# Editing a minibinder against an Electrophorus galectin

Target, galectin from Electrophorus: MNGVVVQNMSFKAGQTLTVKGVPSIDSTNFAINVGNSSEDLALHINPRFDAHGDQQAVVCNSFQGGNWCQEHREGGFPFKQGEDFKIQITFNSEEFRIILPDGSEIHFPNRTGGKKYKYMHFEGEARIYSIEIK

Starting binder, 94 residues: QEPEIILVILDLSTGEITLLFEDDEDDGSRRINLEEIRRAARRFRRRGELTEEEIEELAAYYYPDSGYRLRSALLVRRRGRPVYVLFLYERDDV

Co-folded model of the target and the binder:
């Protein structure tokens, strides 16, 4: 299982992060993580095809000091194994706004209130081929 | 006004790519084309060493921002076995 780690690239409140990738044909799940370090994630977005007891669910959370926080589960599941996706993420000090491939949105609290994050980690069974901040 | 430097580390055992940026105060847009990084790493891995001409050929694969050029490539070995590929990209601000 391979991933992509990005360190010291600033993602600031008001900017939009666009992530493009393709889940493998037999993907069980993948995740997009944004935060300050591997131990401090302000946002974990986890589309689950079939993982952790879930089927076709997008689970969001934060990770503070080695502990997961309260899960958020919203909306549908606009992902298909083997098909390209685009996810767009922006935030302010109060919340992240996550735009899924079908244009639906998830609003997830920015629990730490950070205005800049410099750590990203892309993991699981999706090949990420483009990361863009505007 | 220092050039921004990106260090790319490919862990050959896991396939994980790490991108480490030097300058964290940049407000501008950025686009990273990970397929170009993967392609460059596969080409370097097969050679084990790269000539200056080959480094320039790899630099012709655009990073997601045309302002970056590959400056150095290193294949790290442990007991003769390759374990990492390191690419040093530097912002071309001319």
């Amino acid at each position: 299982m391979n991933g992509v780690v990005v360190q010291n690239m600033s993602f600031k409140a008001g900017q939009t992060l666009t992530v493009k990738g393709v889940p493998s044909i037999d993907s069980t799940n993948f995740a997009i993580n944004v935060g300050n370090s591997s131990e401090d994630l302000a946002l974990h977005i986890n589309p689950r095809f079939d993982a952790h007891g879930d089927q076709q669910a997008v689970v969001c959370n934060s990770f503070q000091g080695g502990n997961w926080c309260q899960e958020h589960r919203e909306g549908g599941f606009p992902f298909k194994q083997g098909e390209d996706f685009k996810i767009q993420i922006t935030f302010n000090s109060e919340e992240f706004r996550i735009i899924l491939p079908d244009g639906s949105e998830i609003h997830f609290p920015n629990r730490t209130g950070g205005k800049k994050y410099k750590y990203m980690h892309f993991e699981g069974e999706a090949r990420i081929y483009s990361i863009e901040i505007k | 006004q220092e050039p921004e430097i990106i260090l790319v580390i490919l862990d050959l055992s896991t396939g994980e790519i790490t991108l480490l940026f030097e300058d964290d105060e940049d407000d501008g847009s950025r686009r990273i084309n990970l397929e170009e990084i993967r392609r460059a790493a596969r080409r370097f891995r097969r050679r084990g060493e790269l000539t200056e001409e080959e480094i320039e050929e790899l630099a012709a694969y655009y990073y997601p921002d045309s302002g970056y050029r590959l400056r150095s490539a290193l294949l790290v070995r442990r007991r003769g076995r390759p374990v990492y590929v390191l690419f040093l990209y530097e912002r071309d601000d001319v």

The binder's second strand pairs with target residues Gly3 to Gln7, and its third with Ile131 to Ile133. The connecting loop faces target lysines, while the first helix lies near target Arg127 to Tyr129.

All structures and binding effects here are model predictions, not experimental findings. Each round edits the parent sequence, the best binder so far.

## Round 1

Binder Leu20, in the second strand, rests on target Gln7, and loop residue Ser29 on target Lys134. What follows from leucine 20 to aspartate with serine 29 to threonine?

Prediction: Affinity rises, and both edits stay. Asp20 hydrogen-bonds to target Asn8, Thr29 only grazes the target, and the loop gains salt bridges. Either edit could be responsible.

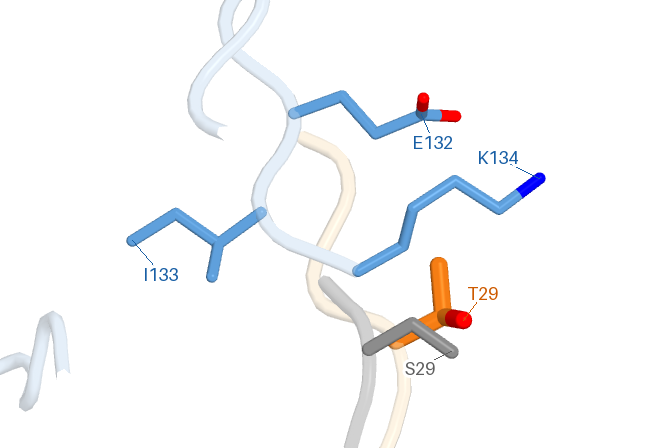
Serine 29 to threonine beside target Glu132, Ile133 and Lys134, with the old side chain gray, the new orange and target residues blue. These views use one predicted model apiece and draw its polar contacts as dashes; the text counts only contacts that most of the models share.

## Round 2

Binder Leu19 pairs backbones with target Val5 and Gln7; Arg31, in the third strand, salt-bridges target Glu132. How do leucine 19 to phenylalanine and arginine 31 to threonine fare?

Prediction: The pair is expected to hurt. Phe19 reaches target Val4, but Thr31 replaces the salt bridge with a hydrogen bond, possibly a poor trade.

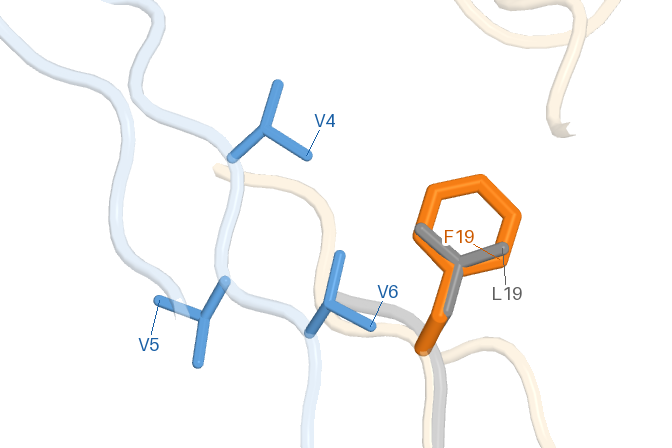
Leucine 19 to phenylalanine, with target Val4, Val5 and Val6.

## Round 3

Binder Ile17 pairs backbones with target Gly3 and Val5; helical Ala41 has no lasting contact. What about isoleucine 17 to leucine with alanine 41 to leucine?

Prediction: Affinity falls. Leu17 keeps the pairing and Leu41 stays off the target, so their contacts offer no explanation.

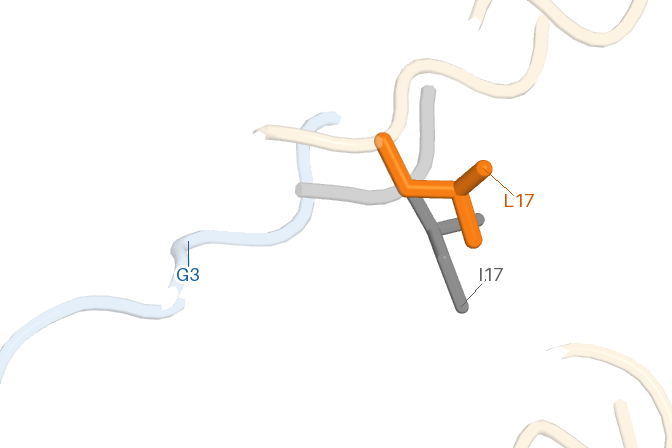
Isoleucine 17 to leucine, with target Gly3.

## Round 4

Binder Phe21 lies against target Val6, Asn8 and Met9. Arg30 touches target Met9 and hydrogen-bonds to Ser10's backbone. Do phenylalanine 21 to histidine and arginine 30 to tyrosine help?

Prediction: Affinity is lower. Both retain their strand pairing, but His21 loses Val6 and Tyr30 loses Ser10. Either loss may matter.

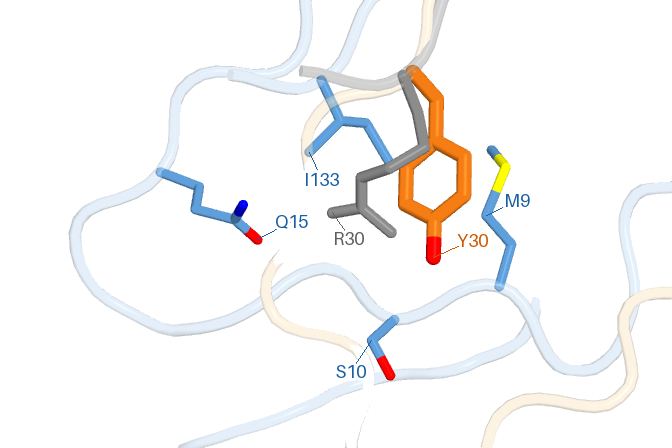
Arginine 30 to tyrosine, with target Met9, Ser10, Gln15 and Ile133.

## Round 5

Binder Asp20 bonds to target Asn8, while loop residue Asp26 has no stable partner. What happens with aspartate 20 to histidine and aspartate 26 to serine?

Prediction: The pair is expected to help and joins the parent sequence. His20 hydrogen-bonds to target Gln7, and Ser26 brushes Lys12 and Gln15. Histidine may suit this polar neighbour, though neither edit is isolated.

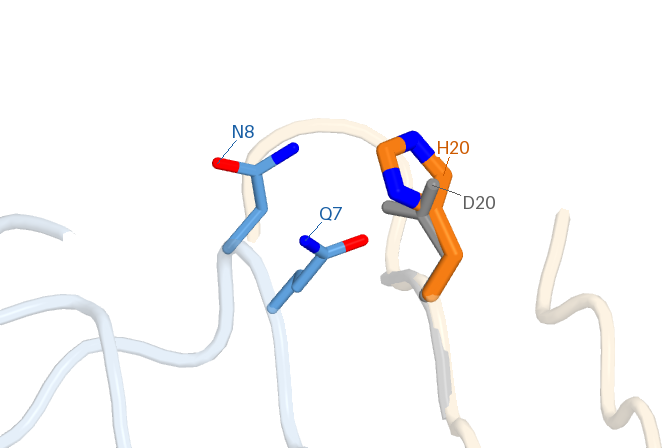
Aspartate 20 to histidine, with target Gln7 and Asn8.

## Round 6

Binder Glu25, in the loop, salt-bridges target Lys12, Lys116 and Lys118. Helical Arg38 bonds to the backbone of target Ile128, beside the like-charged Arg127. Where do glutamate 25 to aspartate and arginine 38 to glutamate lead?

Prediction: Affinity falls. Glu38 gains a salt bridge to Arg127 but loses the backbone bond, and the shorter Asp25 misses Lys118.

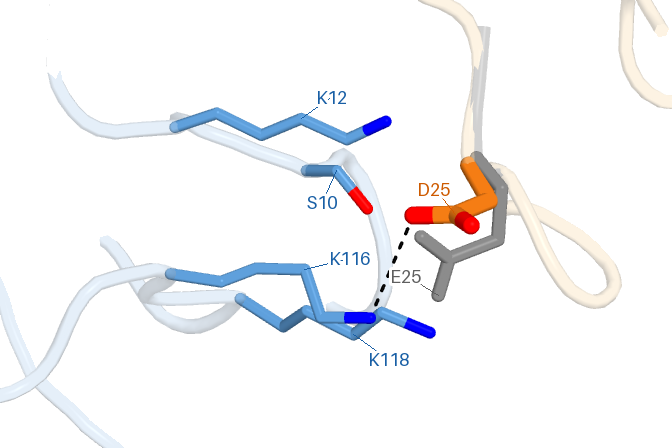
Glutamate 25 to aspartate, with target Ser10, Lys12, Lys116 and Lys118.

## Round 7

Binder Leu19 provides strand pairing, and Arg38 holds target Ile128. What if leucine 19 to phenylalanine accompanies arginine 38 to glutamate?

Prediction: The combination is deleterious. Phe19 adds contact with target Val4 and Val6, but Glu38 only leans on Arg127, and binder Glu35 loses its salt bridge there.

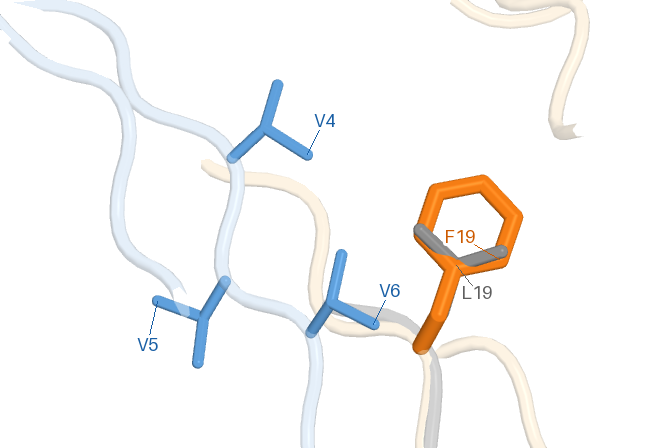
Leucine 19 to phenylalanine, with target Val4, Val5 and Val6.

## Round 8

Binder Arg38 touches target Arg127 and bonds to Ile128. What does arginine 38 to glutamate do alone?

Prediction: Affinity is lower. Glu38 scarcely reaches Arg127 and cannot donate a hydrogen bond to a backbone carbonyl. That bond probably outweighs the like-charge repulsion.

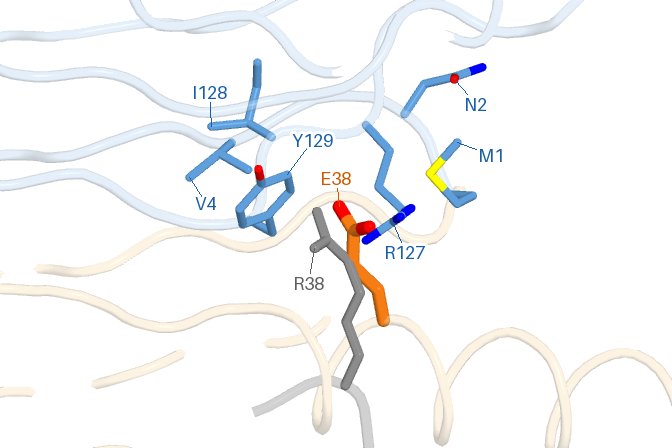
Arginine 38 to glutamate, with target residues including Arg127, Ile128 and Tyr129.

## Round 9

Binder Leu19 pairs with the target's strand, and His20 bonds to target Gln7. How do leucine 19 to phenylalanine and histidine 20 to aspartate compare?

Prediction: Affinity falls. Phe19 again meets target Val4 and Val6, Asp20 switches to Asn8, and binder Phe21 lets go of Asn8. The extra nonpolar contact apparently does not compensate.

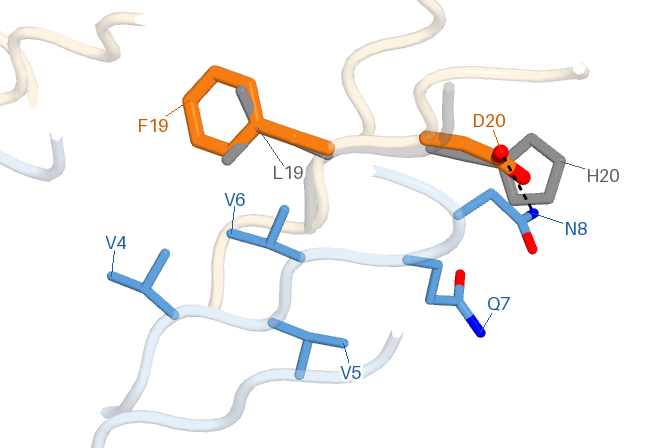
Leucine 19 to phenylalanine and histidine 20 to aspartate, with target Val4 through Asn8.

## Round 10

Binder Phe21 covers target Val6, Asn8 and Met9, and Arg31 salt-bridges target Glu132. What comes of phenylalanine 21 to aspartate with arginine 31 to glutamate?

Prediction: Affinity falls sharply, and no reliable bound arrangement emerges. Plausibly, one acid disrupts a nonpolar patch while the other repels Glu132.

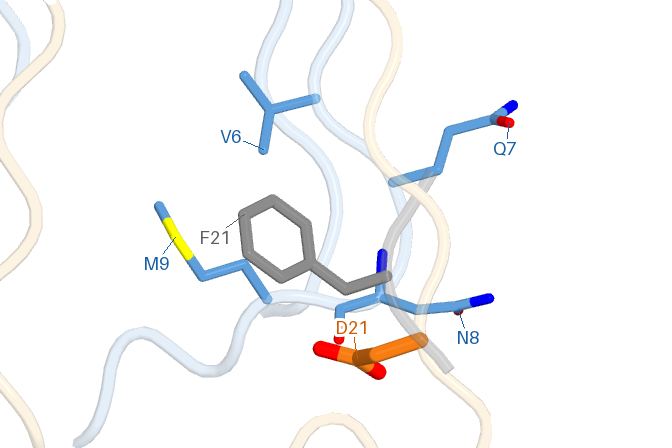
Phenylalanine 21 to aspartate, laid onto the parent's pose, with target Val6 through Met9.

## Round 11

Binder Thr18, in the second strand, sits against target Val5. Does threonine 18 to valine matter?

Prediction: The edit is beneficial and is carried forward. Val18 keeps the contact, with a methyl replacing the hydroxyl, which probably better suits a nonpolar neighbour.

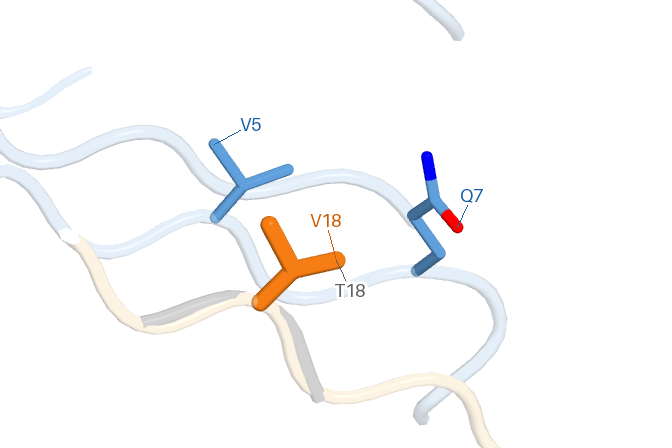
Threonine 18 to valine, with target Val5 and Gln7.

## Round 12

Binder Ile17 pairs with target Gly3 and Val5, and Phe21 contacts target Val6 through Met9. What about isoleucine 17 to valine with phenylalanine 21 to tryptophan?

Prediction: Affinity is lower. Val17 touches target Val4, Trp21 merely skims Gln7 and Asn8, and both lose their backbone pairing. Tryptophan may be too bulky.

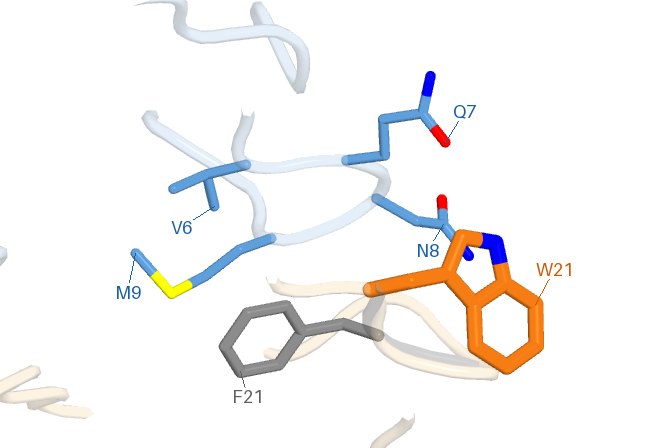
Phenylalanine 21 to tryptophan, with target Val6 through Met9.

## Round 13

Binder Asp23, in the loop, has no persistent contact; Arg31 lies on target Glu132. Do aspartate 23 to asparagine and arginine 31 to threonine change anything?

Prediction: They are expected to hurt. Asn23 stays unengaged, Thr31 makes only glancing contact, and binder Arg30 loses a bond to target Gln15. Threonine may lack the reach.

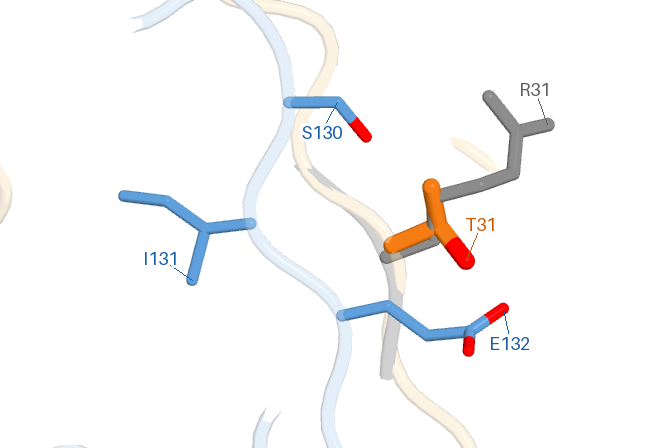
Arginine 31 to threonine, with target Ser130, Ile131 and Glu132.

## Round 14

Binder Glu25 now salt-bridges target Lys116 and Lys118, while Arg31 touches target Glu132. What results from glutamate 25 to aspartate with arginine 31 to threonine?

Prediction: Affinity falls. Asp25 trades Lys118 for Lys12, and Thr31 hydrogen-bonds to Glu132. Either shortened side chain could be the cause.

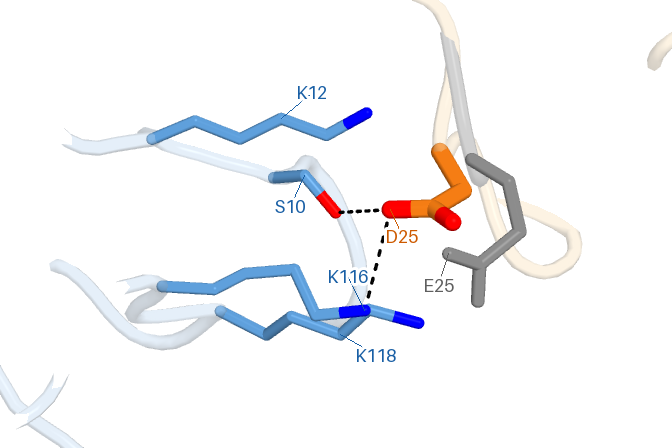
Glutamate 25 to aspartate, with target Ser10, Lys12, Lys116 and Lys118.

## Round 15

Binder Phe44, in the helix, makes no sustained target contact. What effect has phenylalanine 44 to threonine?

Prediction: It is deleterious. Thr44 also stays clear of the target, yet loop contacts shift. Perhaps the ring supports the binder's own fold.

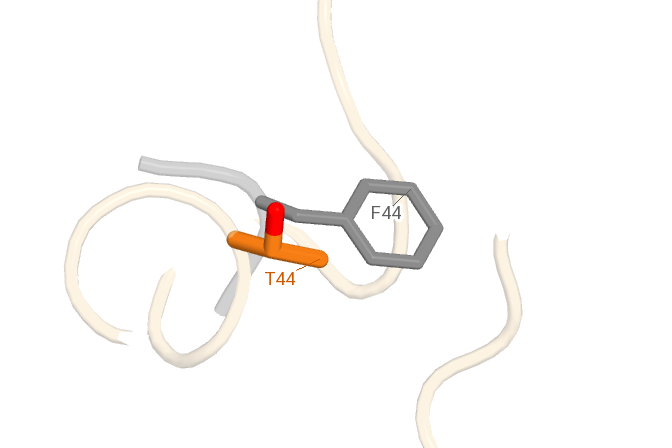
Phenylalanine 44 to threonine, with no target residue close enough to draw.

## Round 16

Binder Arg31 meets target Glu132, and Arg38 bonds to target Ile128. What happens with arginine 31 to threonine and arginine 38 to glutamate together?

Prediction: Affinity is far lower. Thr31 bonds to Glu132, but Glu38 loses Ile128 and binder Leu34 loses target Ile131. Removing both arginines may loosen this side of the interface.

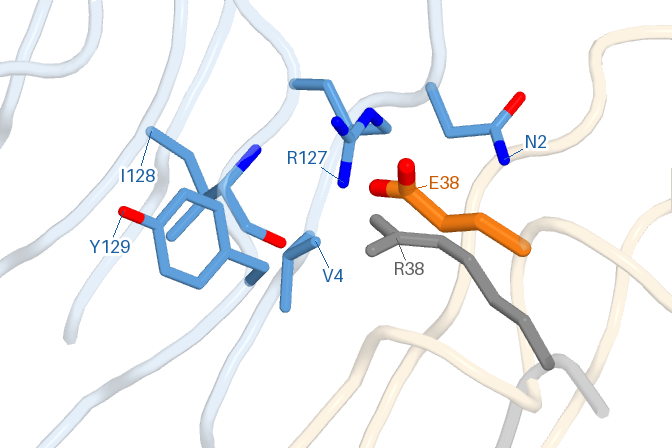
Arginine 38 to glutamate, with target residues including Arg127, Ile128 and Tyr129.

## What this target wants

The best design comes from round 11 and carries Val18, His20, Ser26 and Thr29. Its predicted affinity is far higher than at the start, and its interface is modelled with confidence.

Final binder: QEPEIILVILDLSTGEIVLHFEDDESDGTRRINLEEIRRAARRFRRRGELTEEEIEELAAYYYPDSGYRLRSALLVRRRGRPVYVLFLYERDDV

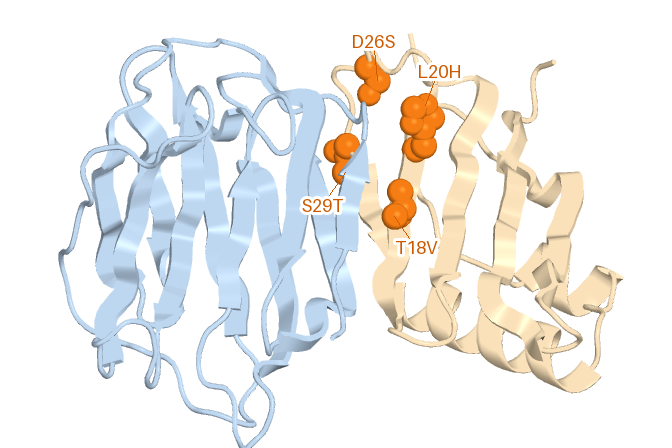
The final complex, with the target pale blue, the binder pale orange and side chains that differ from the start as orange spheres.

The predictions favor a binder that pairs with both target strands, through binder positions 17, 19 and 21 on one side and 30, 32 and 34 on the other. Valine suits position 18, against target Val5. Binder Phe21, Ile32 and Leu34 supply nonpolar packing, though the last two are never varied.

Among the binder's polar residues, the favored design has His20 bonding to target Gln7, acids at 25 and 27 facing the target's lysines, Arg31 beside target Glu132 and Arg38 reaching the backbone of target Ile128.

The predictions argue against glutamate at 38, despite the nearby positive charge, and against threonine at 44. Phenylalanine at 19, aspartate at 25 and replacements at 17, 21, 30 or 31 also look unfavorable, but only ever appear alongside another edit.